# Side-chain changes in a nanobody directed at a Phycisphaerae UPF0235 protein

The nanobody (VHH) covered a largely helical surface, edged by a short strand and loops, on UPF0235 protein HRU76_02330 from Phycisphaerae. The target sequence shown may be one domain of that protein. All structures and all shifts in binding were predicted by computation, and none was confirmed by measurement.

Target sequence: MRVKAVPGSSRDEVSGVLGDRLKVRLSAPPEGGKANRALRGLLAAALGVRTRDVTVESGAASPEKVVRVQGVNVAHARQRLLA

Starting nanobody: QVKLEESGGGLVQAGGSLRLSCAASGSTSGIRLMGWFRQAPGKEREFVADIKLISGTTYYADSVKGRFTIYRDNYKNTVYLQMNSLKPEDTAVYYCNALERRPPKAYWGQGTQVTVSS

Modelled complex:
């Protein structure tokens, strides 16, 4: 699942799409892996899986990331996240 | 806090039917979506169906389309899963799931066992 992470929100949220990327706003700062853990937690909560089931597969230091989610497919994940 | 309570599981012969219920209680006004996942022994938990509570829009896993129907009673904060034409492959623990919108937070029921004998 391709993601665009955006810091600076007052809340964590999935705000829509940007091209083929899911746009995700995060209140957590980017440094020290904090944004990546917040992203994993947000996606896990929204998809009904555990945080350990969500992995930042590429782009750990980039706003443009690829995230793997065990136990769901991409089409279903996008529909739940965009509800 | 939101609590989810499932009921309606049991043992049924292949080709039979069951209806699962999930009652949501507590602070439910922020819940936007409710649904069902299932987990068979030795397998990963998989999505079954969900329903958007405001619009009534439903979504089904391909493996259950045409056999399962999800619907809601918003007055009671209850969703139902009607399972028809059951197969042994449908044997699993079925979990109710509810999703809050902001921030996204998932709530889970305890699970109810569905066993389909051949």
């Amino acid at each position: 699942m391709r993601v665009k992470a955006v810091p600076g929100s007052s809340r964590d949220e999935v705000s829509g799409v940007l091209g083929d990327r899911l746009k995700v706003r995060l209140s957590a700062p980017p440094e020290g892996g904090k944004a990546n853990r917040a992203l994993r937690g947000l996606l896990a909560a929204a998809l009904g899986v555990r945080t350990r089931d969500v992995t930042v597969e590429s782009g750990a230091a980039s706003p443009e990331k690829v995230v793997r989610v065990q136990g769901v497919n991409v089409a279903h994940a996008r529909q739940r996240l965009l509800a | 806090q939101v609590k989810l309570e499932e009921s309606g599981g049991g043992l049924v012969q292949a080709g039979g039917s069951l209806r699962l219920s999930c009652a949501a209680s507590g602070s439910t006004s922020g819940i936007r979506l409710m649904g069902w996942f299932r987990q068979a022994p030795g397998k990963e938990r998989e999505f079954v169906a969900d329903i958007k509570l405001i619009s009534g829009t439903t979504y089904y896993a391909d493996s259950v389309k045409g056999r399962f129907t999800i619907y809601r009673d918003n007055y009671k904060n209850t969703v139902y899963l009607q399972m028809n034409s059951l197969k042994p492959e449908d044997t699993a623990v079925y979990y109710c799931n509810a999703l809050e919108r902001r921030p996204p937070k998932a709530y889970w029921g305890q699970g109810t066992q569905v066993t389909v004998s051949s």

Residues are numbered sequentially along each chain, not by an antibody scheme. At the start, binder Asp50 formed a salt bridge with target Arg80, which also met binder Leu33, Phe37 and Asn97. Binder Phe47 and Tyr59 lay against target His76, while the CDR3 loop reached target Glu13, Leu42 and Ala46. Each variant was made from, and compared with, the best design so far, termed the baseline.

## Pro104 to Trp

With the binder acquiring Pro104 to Trp in CDR3, the complex was predicted to be more stable. Proline had rested against target Leu42, whereas tryptophan also reached target Glu13, Val14, Ala46 and Leu81, probably burying more of this mostly nonpolar patch. Elsewhere, binder Lys52 met target Gln79 and binder Tyr59 gained a hydrogen bond to target Asn73. This variant became the baseline.

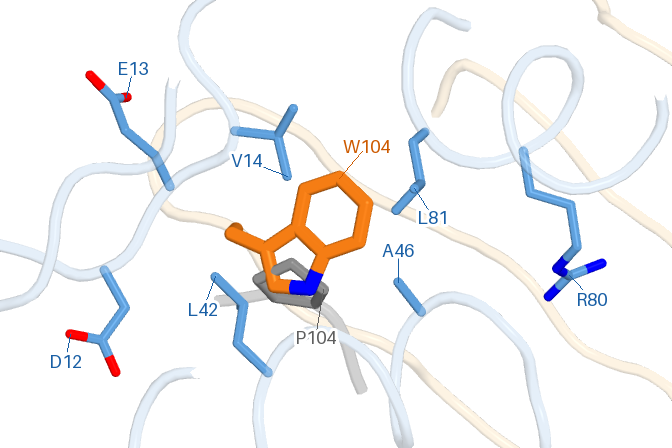
Binder Pro104 to Trp near target Glu13, Val14, Leu42, Ala46 and Leu81, with the old side chain gray, the new one orange and target residues blue. Dashes in these pictures mark polar contacts in a single prediction; some don't hold up in repeat predictions, and the text doesn't count them.

## Leu33 to Val

Were Leu33 to Val adopted in CDR1, the target was expected to be held about equally tightly. The shorter side chain kept its contact with target Arg80 but no longer reached target Gln79 or Ala83. Binder Tyr59 lost its hydrogen bond to target Asn73, while binder Phe37 gained contact with target Leu47, so losses and gains may have offset each other. Leu33 was retained.

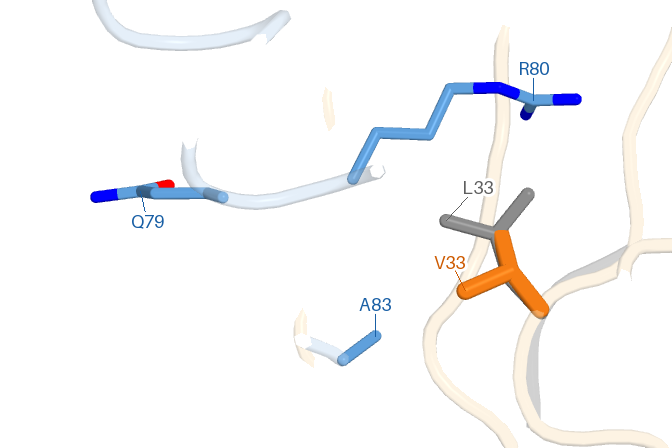
Binder Leu33 to Val beside target Gln79, Arg80 and Ala83.

## Tyr59 to Ser

Tyr59 to Ser in CDR2 was likely a major setback for predicted binding. Tyrosine had hydrogen-bonded to target Asn73 and lain against target Ala75 and His76. With serine, the binder could not be placed reliably on the target. Serine keeps a hydroxyl but lacks the ring's reach and surface, which may explain the loss. Tyr59 stayed.

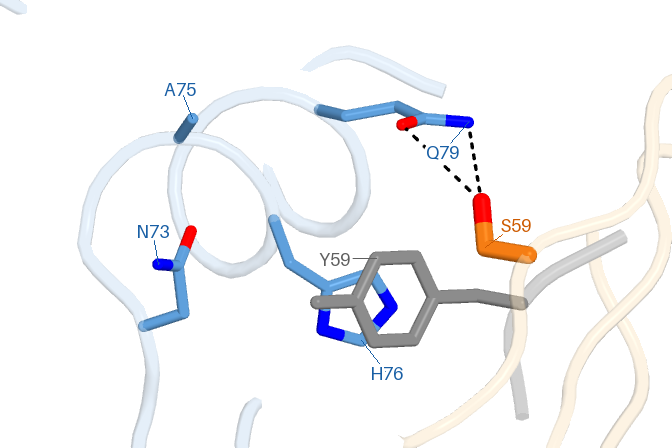
Binder Tyr59 to Ser with target Asn73, Ala75, His76 and Gln79.

## Asp50 to Glu

Asp50 to Glu in CDR2 registered as a fall in predicted affinity. Glutamate preserved the salt bridge to target Arg80 and the hydrogen bond to target His76, but not the one to target Gln79. The contacts of binder Lys52 with target Gln79 and binder Tyr59 with target Asn73 also disappeared. The extra methylene appeared to disturb a closely fitted polar network despite the unchanged charge. Asp50 was kept.

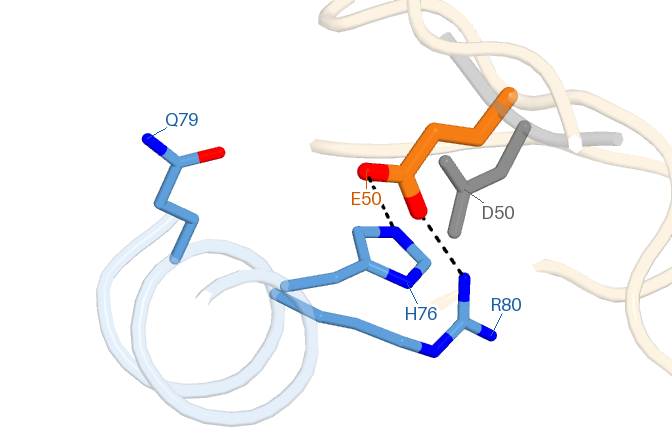
Binder Asp50 to Glu among target His76, Gln79 and Arg80.

## Thr58 to Asn

The effect of Thr58 to Asn in CDR2 was essentially to leave predicted binding as it was. Both side chains only grazed target Gln79, so this exchange of small polar residues probably had little to gain or lose. The baseline was unchanged.

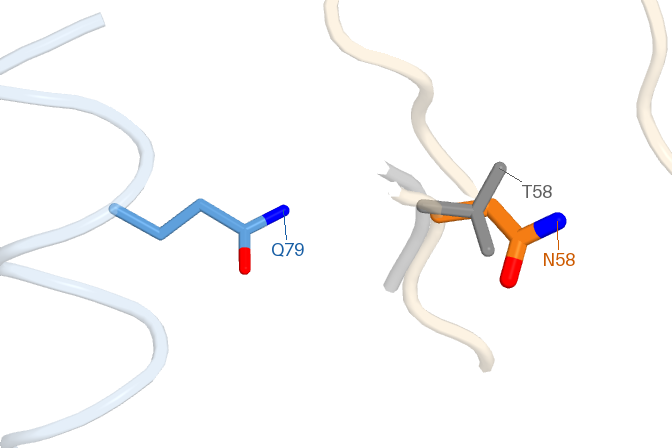
Binder Thr58 to Asn near target Gln79.

## Ile31 to Val and Arg32 to Tyr

Put simply, Ile31 to Val with Arg32 to Tyr in CDR1 made the modelled binder adhere more tightly. Neither residue at position 31 touched the target consistently. Arginine had contacted target Ala83, whereas tyrosine lay against both Ala83 and Arg80 and hydrogen-bonded to the Arg80 backbone. Binder Trp104 also gained a main-chain hydrogen bond with target Asp12 while losing contact with target Glu13 and Val14. The contacts pointed to Tyr32, although this variant alone could not separate the two changes. Both entered the baseline.

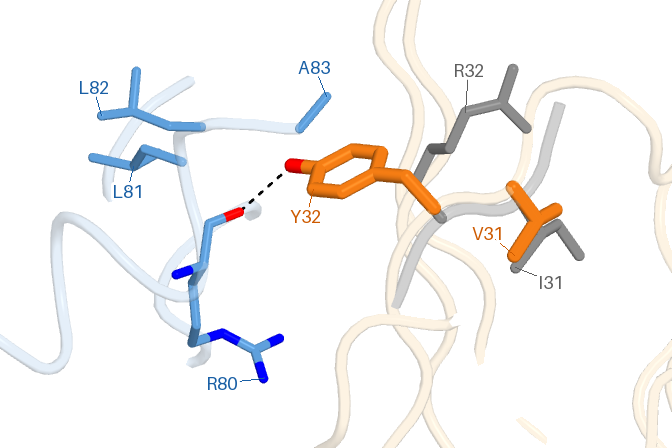
Binder Ile31 to Val and Arg32 to Tyr, shown with target Arg80, Leu81, Leu82 and Ala83.

## Trp104 to Pro

Assuming the reversion Trp104 to Pro, the computed complex was much less stable. Proline touched target Asp12 and Leu42, but gave up target Ala45 and Ala46 and the main-chain hydrogen bond with Asp12. Binder Leu33 and Asp50 also lost their contacts with target Gln79. Proline's short reach, constrained backbone and lack of an amide hydrogen could all have contributed. Trp104 remained in the baseline.

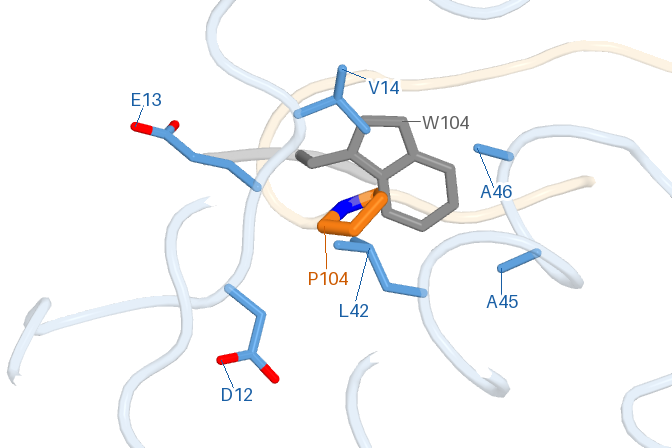
Binder Trp104 to Pro with target Asp12, Leu42, Ala45 and Ala46.

## Lys52 to Thr and Leu99 to Asp

If Lys52 to Thr in CDR2 and Leu99 to Asp in CDR3 were adopted, the target was expected to be held far more weakly. No dependable binding arrangement emerged. Lysine had contacted target Gln79 and hydrogen-bonded to the backbone of target Leu82, while leucine had rested against target Ala46 and Arg80. Threonine may have been too short, or aspartate costly to bury, but the effects could not be separated. Neither change was kept.

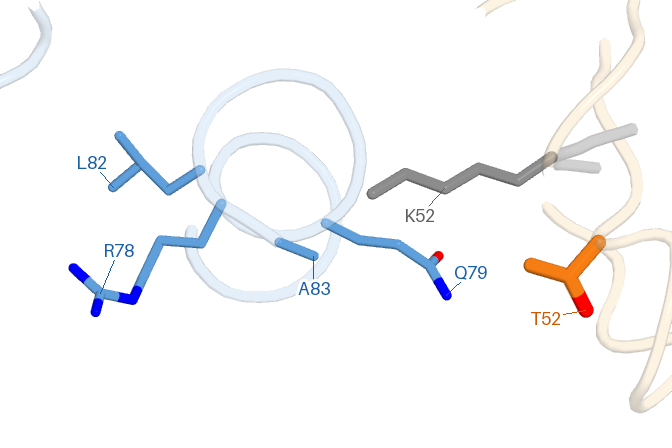
Binder Lys52 to Thr near target Arg78, Gln79, Leu82 and Ala83.

## Thr57 to Ser

Thr57 to Ser in CDR2 was likely neutral for predicted binding. The hydrogen bond from the binder backbone to target Gln79 persisted, and serine added a side-chain bond to the same residue. Such bonds often gain little because they replace bonds to water, which may have applied here. Thr57 was retained.

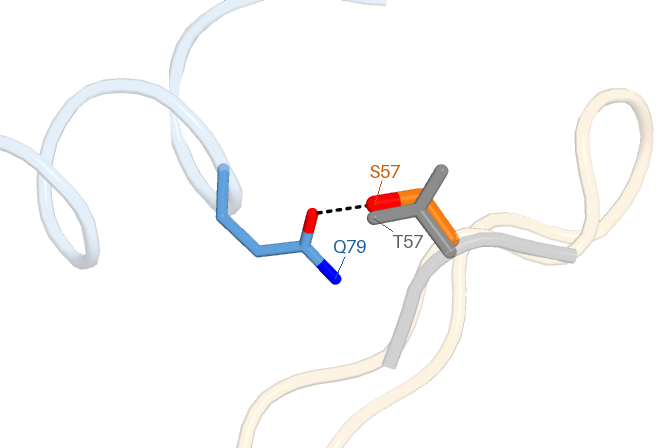
Binder Thr57 to Ser beside target Gln79.

## Asp50 to Trp and Leu99 to Gly

Asp50 to Trp combined with Leu99 to Gly registered as a steep drop in predicted affinity. The complex could not be modelled with confidence. Tryptophan removed the charge that had paired with target Arg80 and put bulk into the polar site by target His76 and Gln79. Glycine removed the side chain that had covered target Ala46 and Arg80. Either change could have been responsible, and both were discarded.

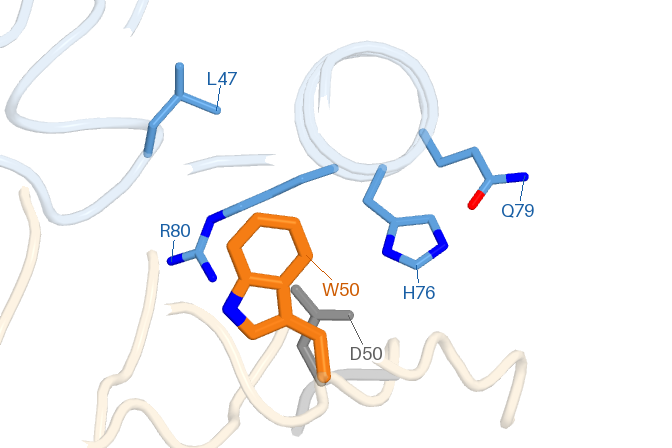
Binder Asp50 to Trp with target Leu47, His76, Gln79 and Arg80.

## Tyr32 to Leu

The net effect of Tyr32 to Leu was to reduce predicted binding. Leucine only brushed target Arg80 and Leu82, losing both the hydrogen bond to the Arg80 backbone and the contact with target Ala83. Binder Arg101 also moved out of contact with Ala83. A nonpolar side chain alone seemed insufficient here, and Tyr32 stayed.

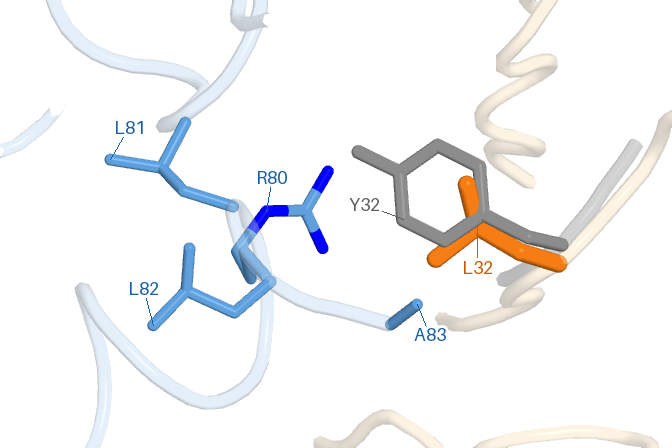
Binder Tyr32 to Leu beside target Arg80, Leu81, Leu82 and Ala83.

## Tyr32 to Arg

In plain terms, the reversion Tyr32 to Arg made the modelled binder adhere less tightly. Arginine touched target Ala83 but did not engage target Arg80. Hydrogen bonds from binder Asp50 to target Gln79 and from binder Lys52 to the target Leu82 backbone were also lost. Because Val31 was still present, this variant isolated a benefit of tyrosine, plausibly from its ring and hydroxyl acting together. Tyr32 was kept.

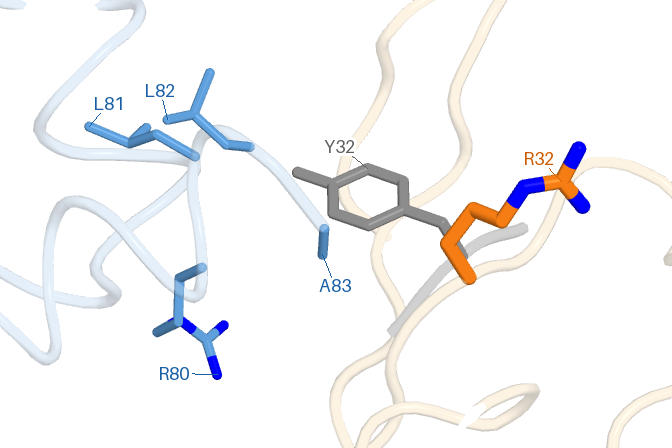
Binder Tyr32 to Arg with target Arg80, Leu81, Leu82 and Ala83.

## Arg101 to Lys

With the binder acquiring Arg101 to Lys in CDR3, the complex was predicted to be about as stable as before. Arginine had rested against target Ala83, while lysine made only glancing contact with target Val14 and Ala83. The charge was conserved, and the closer contact apparently mattered little. Arg101 remained.

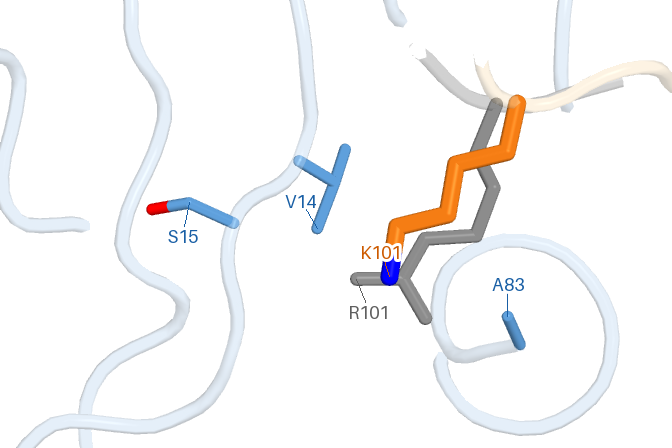
Binder Arg101 to Lys near target Val14, Ser15 and Ala83.

## Thr57 to Tyr and Pro103 to Arg

Were Thr57 to Tyr in CDR2 and Pro103 to Arg in CDR3 adopted, the target was expected to be held about as tightly as before. Tyr57 lost the backbone hydrogen bond to target Gln79, and Arg103, like proline, only skimmed target Asp12. Binder Arg102 lost its salt bridge with target Glu13 but escaped the like charge of target Arg11. Binder Trp104 traded its bond with target Asp12 for contact with target Glu13 and Val14. These shifts may have cancelled, and neither change was carried forward.

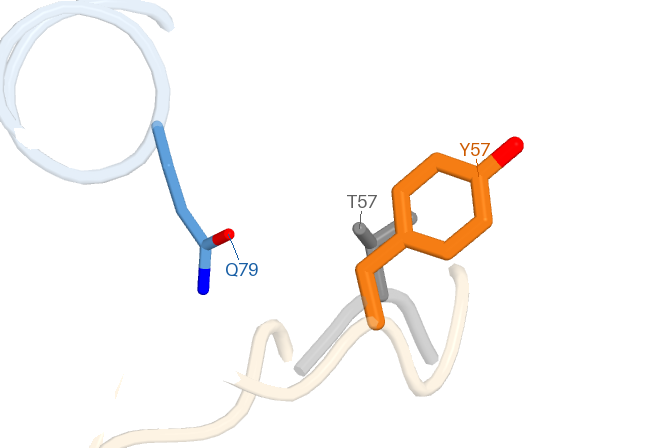
Binder Thr57 to Tyr beside target Gln79.

## Asp50 to Tyr

Asp50 to Tyr was likely a severe setback for predicted binding. No trustworthy bound position was found. A large neutral ring could not reproduce the salt bridge to target Arg80 and probably crowded target His76 and Gln79. Together with the glutamate variant, this suggested that both charge and compactness mattered at position 50. Asp50 was retained.

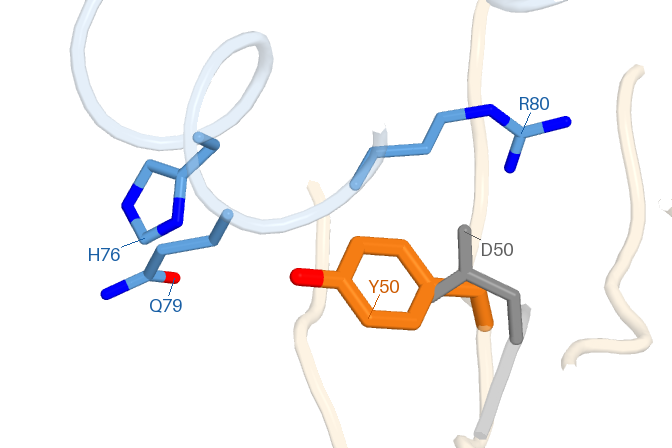
Binder Asp50 to Tyr among target His76, Gln79 and Arg80.

## Trp104 to Leu

Trp104 to Leu registered as a large rise in predicted affinity. Leucine kept the main-chain hydrogen bond with target Asp12 and the contacts with target Leu42 and Ala46, giving up only target Ala45. The contacts alone did not explain the gain. Leucine may have fitted the nonpolar patch more comfortably than tryptophan while offering reach and backbone bonding that proline lacked. This variant became the baseline.

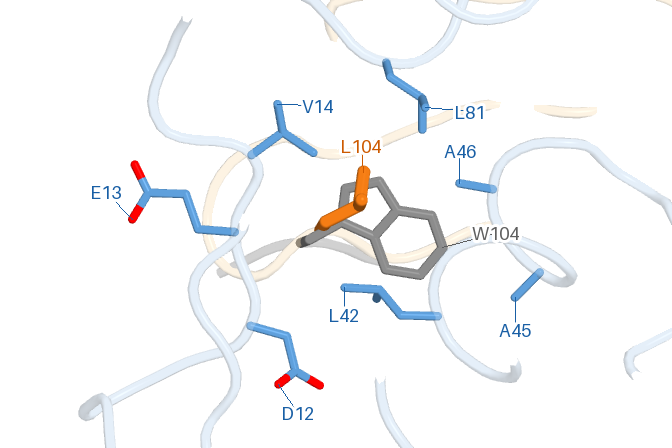
Binder Trp104 to Leu with target Asp12, Val14, Leu42, Ala45, Ala46 and Leu81.

## The resulting design

The best design overall carried Ile31 to Val, Arg32 to Tyr and Pro104 to Leu. It was predicted to bind far better than the starting nanobody, and its interface was modelled with confidence.

Final nanobody: QVKLEESGGGLVQAGGSLRLSCAASGSTSGVYLMGWFRQAPGKEREFVADIKLISGTTYYADSVKGRFTIYRDNYKNTVYLQMNSLKPEDTAVYYCNALERRPLKAYWGQGTQVTVSS

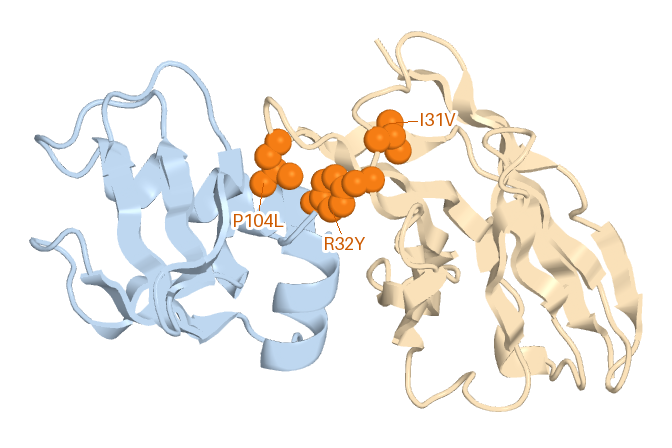
The whole final complex, with the target pale blue, the binder pale orange and side chains that differ from the start as orange spheres.

## What the predictions favored on this target

The predictions favored a binder organized around target His76, Gln79 and Arg80. Binder position 50 called for a short acidic side chain, with aspartate bonding to these residues. Tyrosine was preferred at position 32, against target Arg80 and Ala83, and at position 59, against target Asn73 and His76. On the patch formed by target Leu42 and Ala46, position 104 did best with a medium-sized aliphatic residue whose backbone could bond with target Asp12.

Binder Lys52 and Leu99 appeared worth preserving, although they were altered only in paired changes. Framework Phe37, Phe47 and Trp108 and CDR3 Asn97 also contacted the target in the final model, and framework Glu44 formed salt bridges with target Arg50 and Arg52, but none was varied. Binder positions 33, 57, 58, 101 and 103 tolerated the changes tried without predicted gain. The predictions argued against longer or aromatic residues at position 50, serine at 59, leucine or arginine at 32, and proline at 104.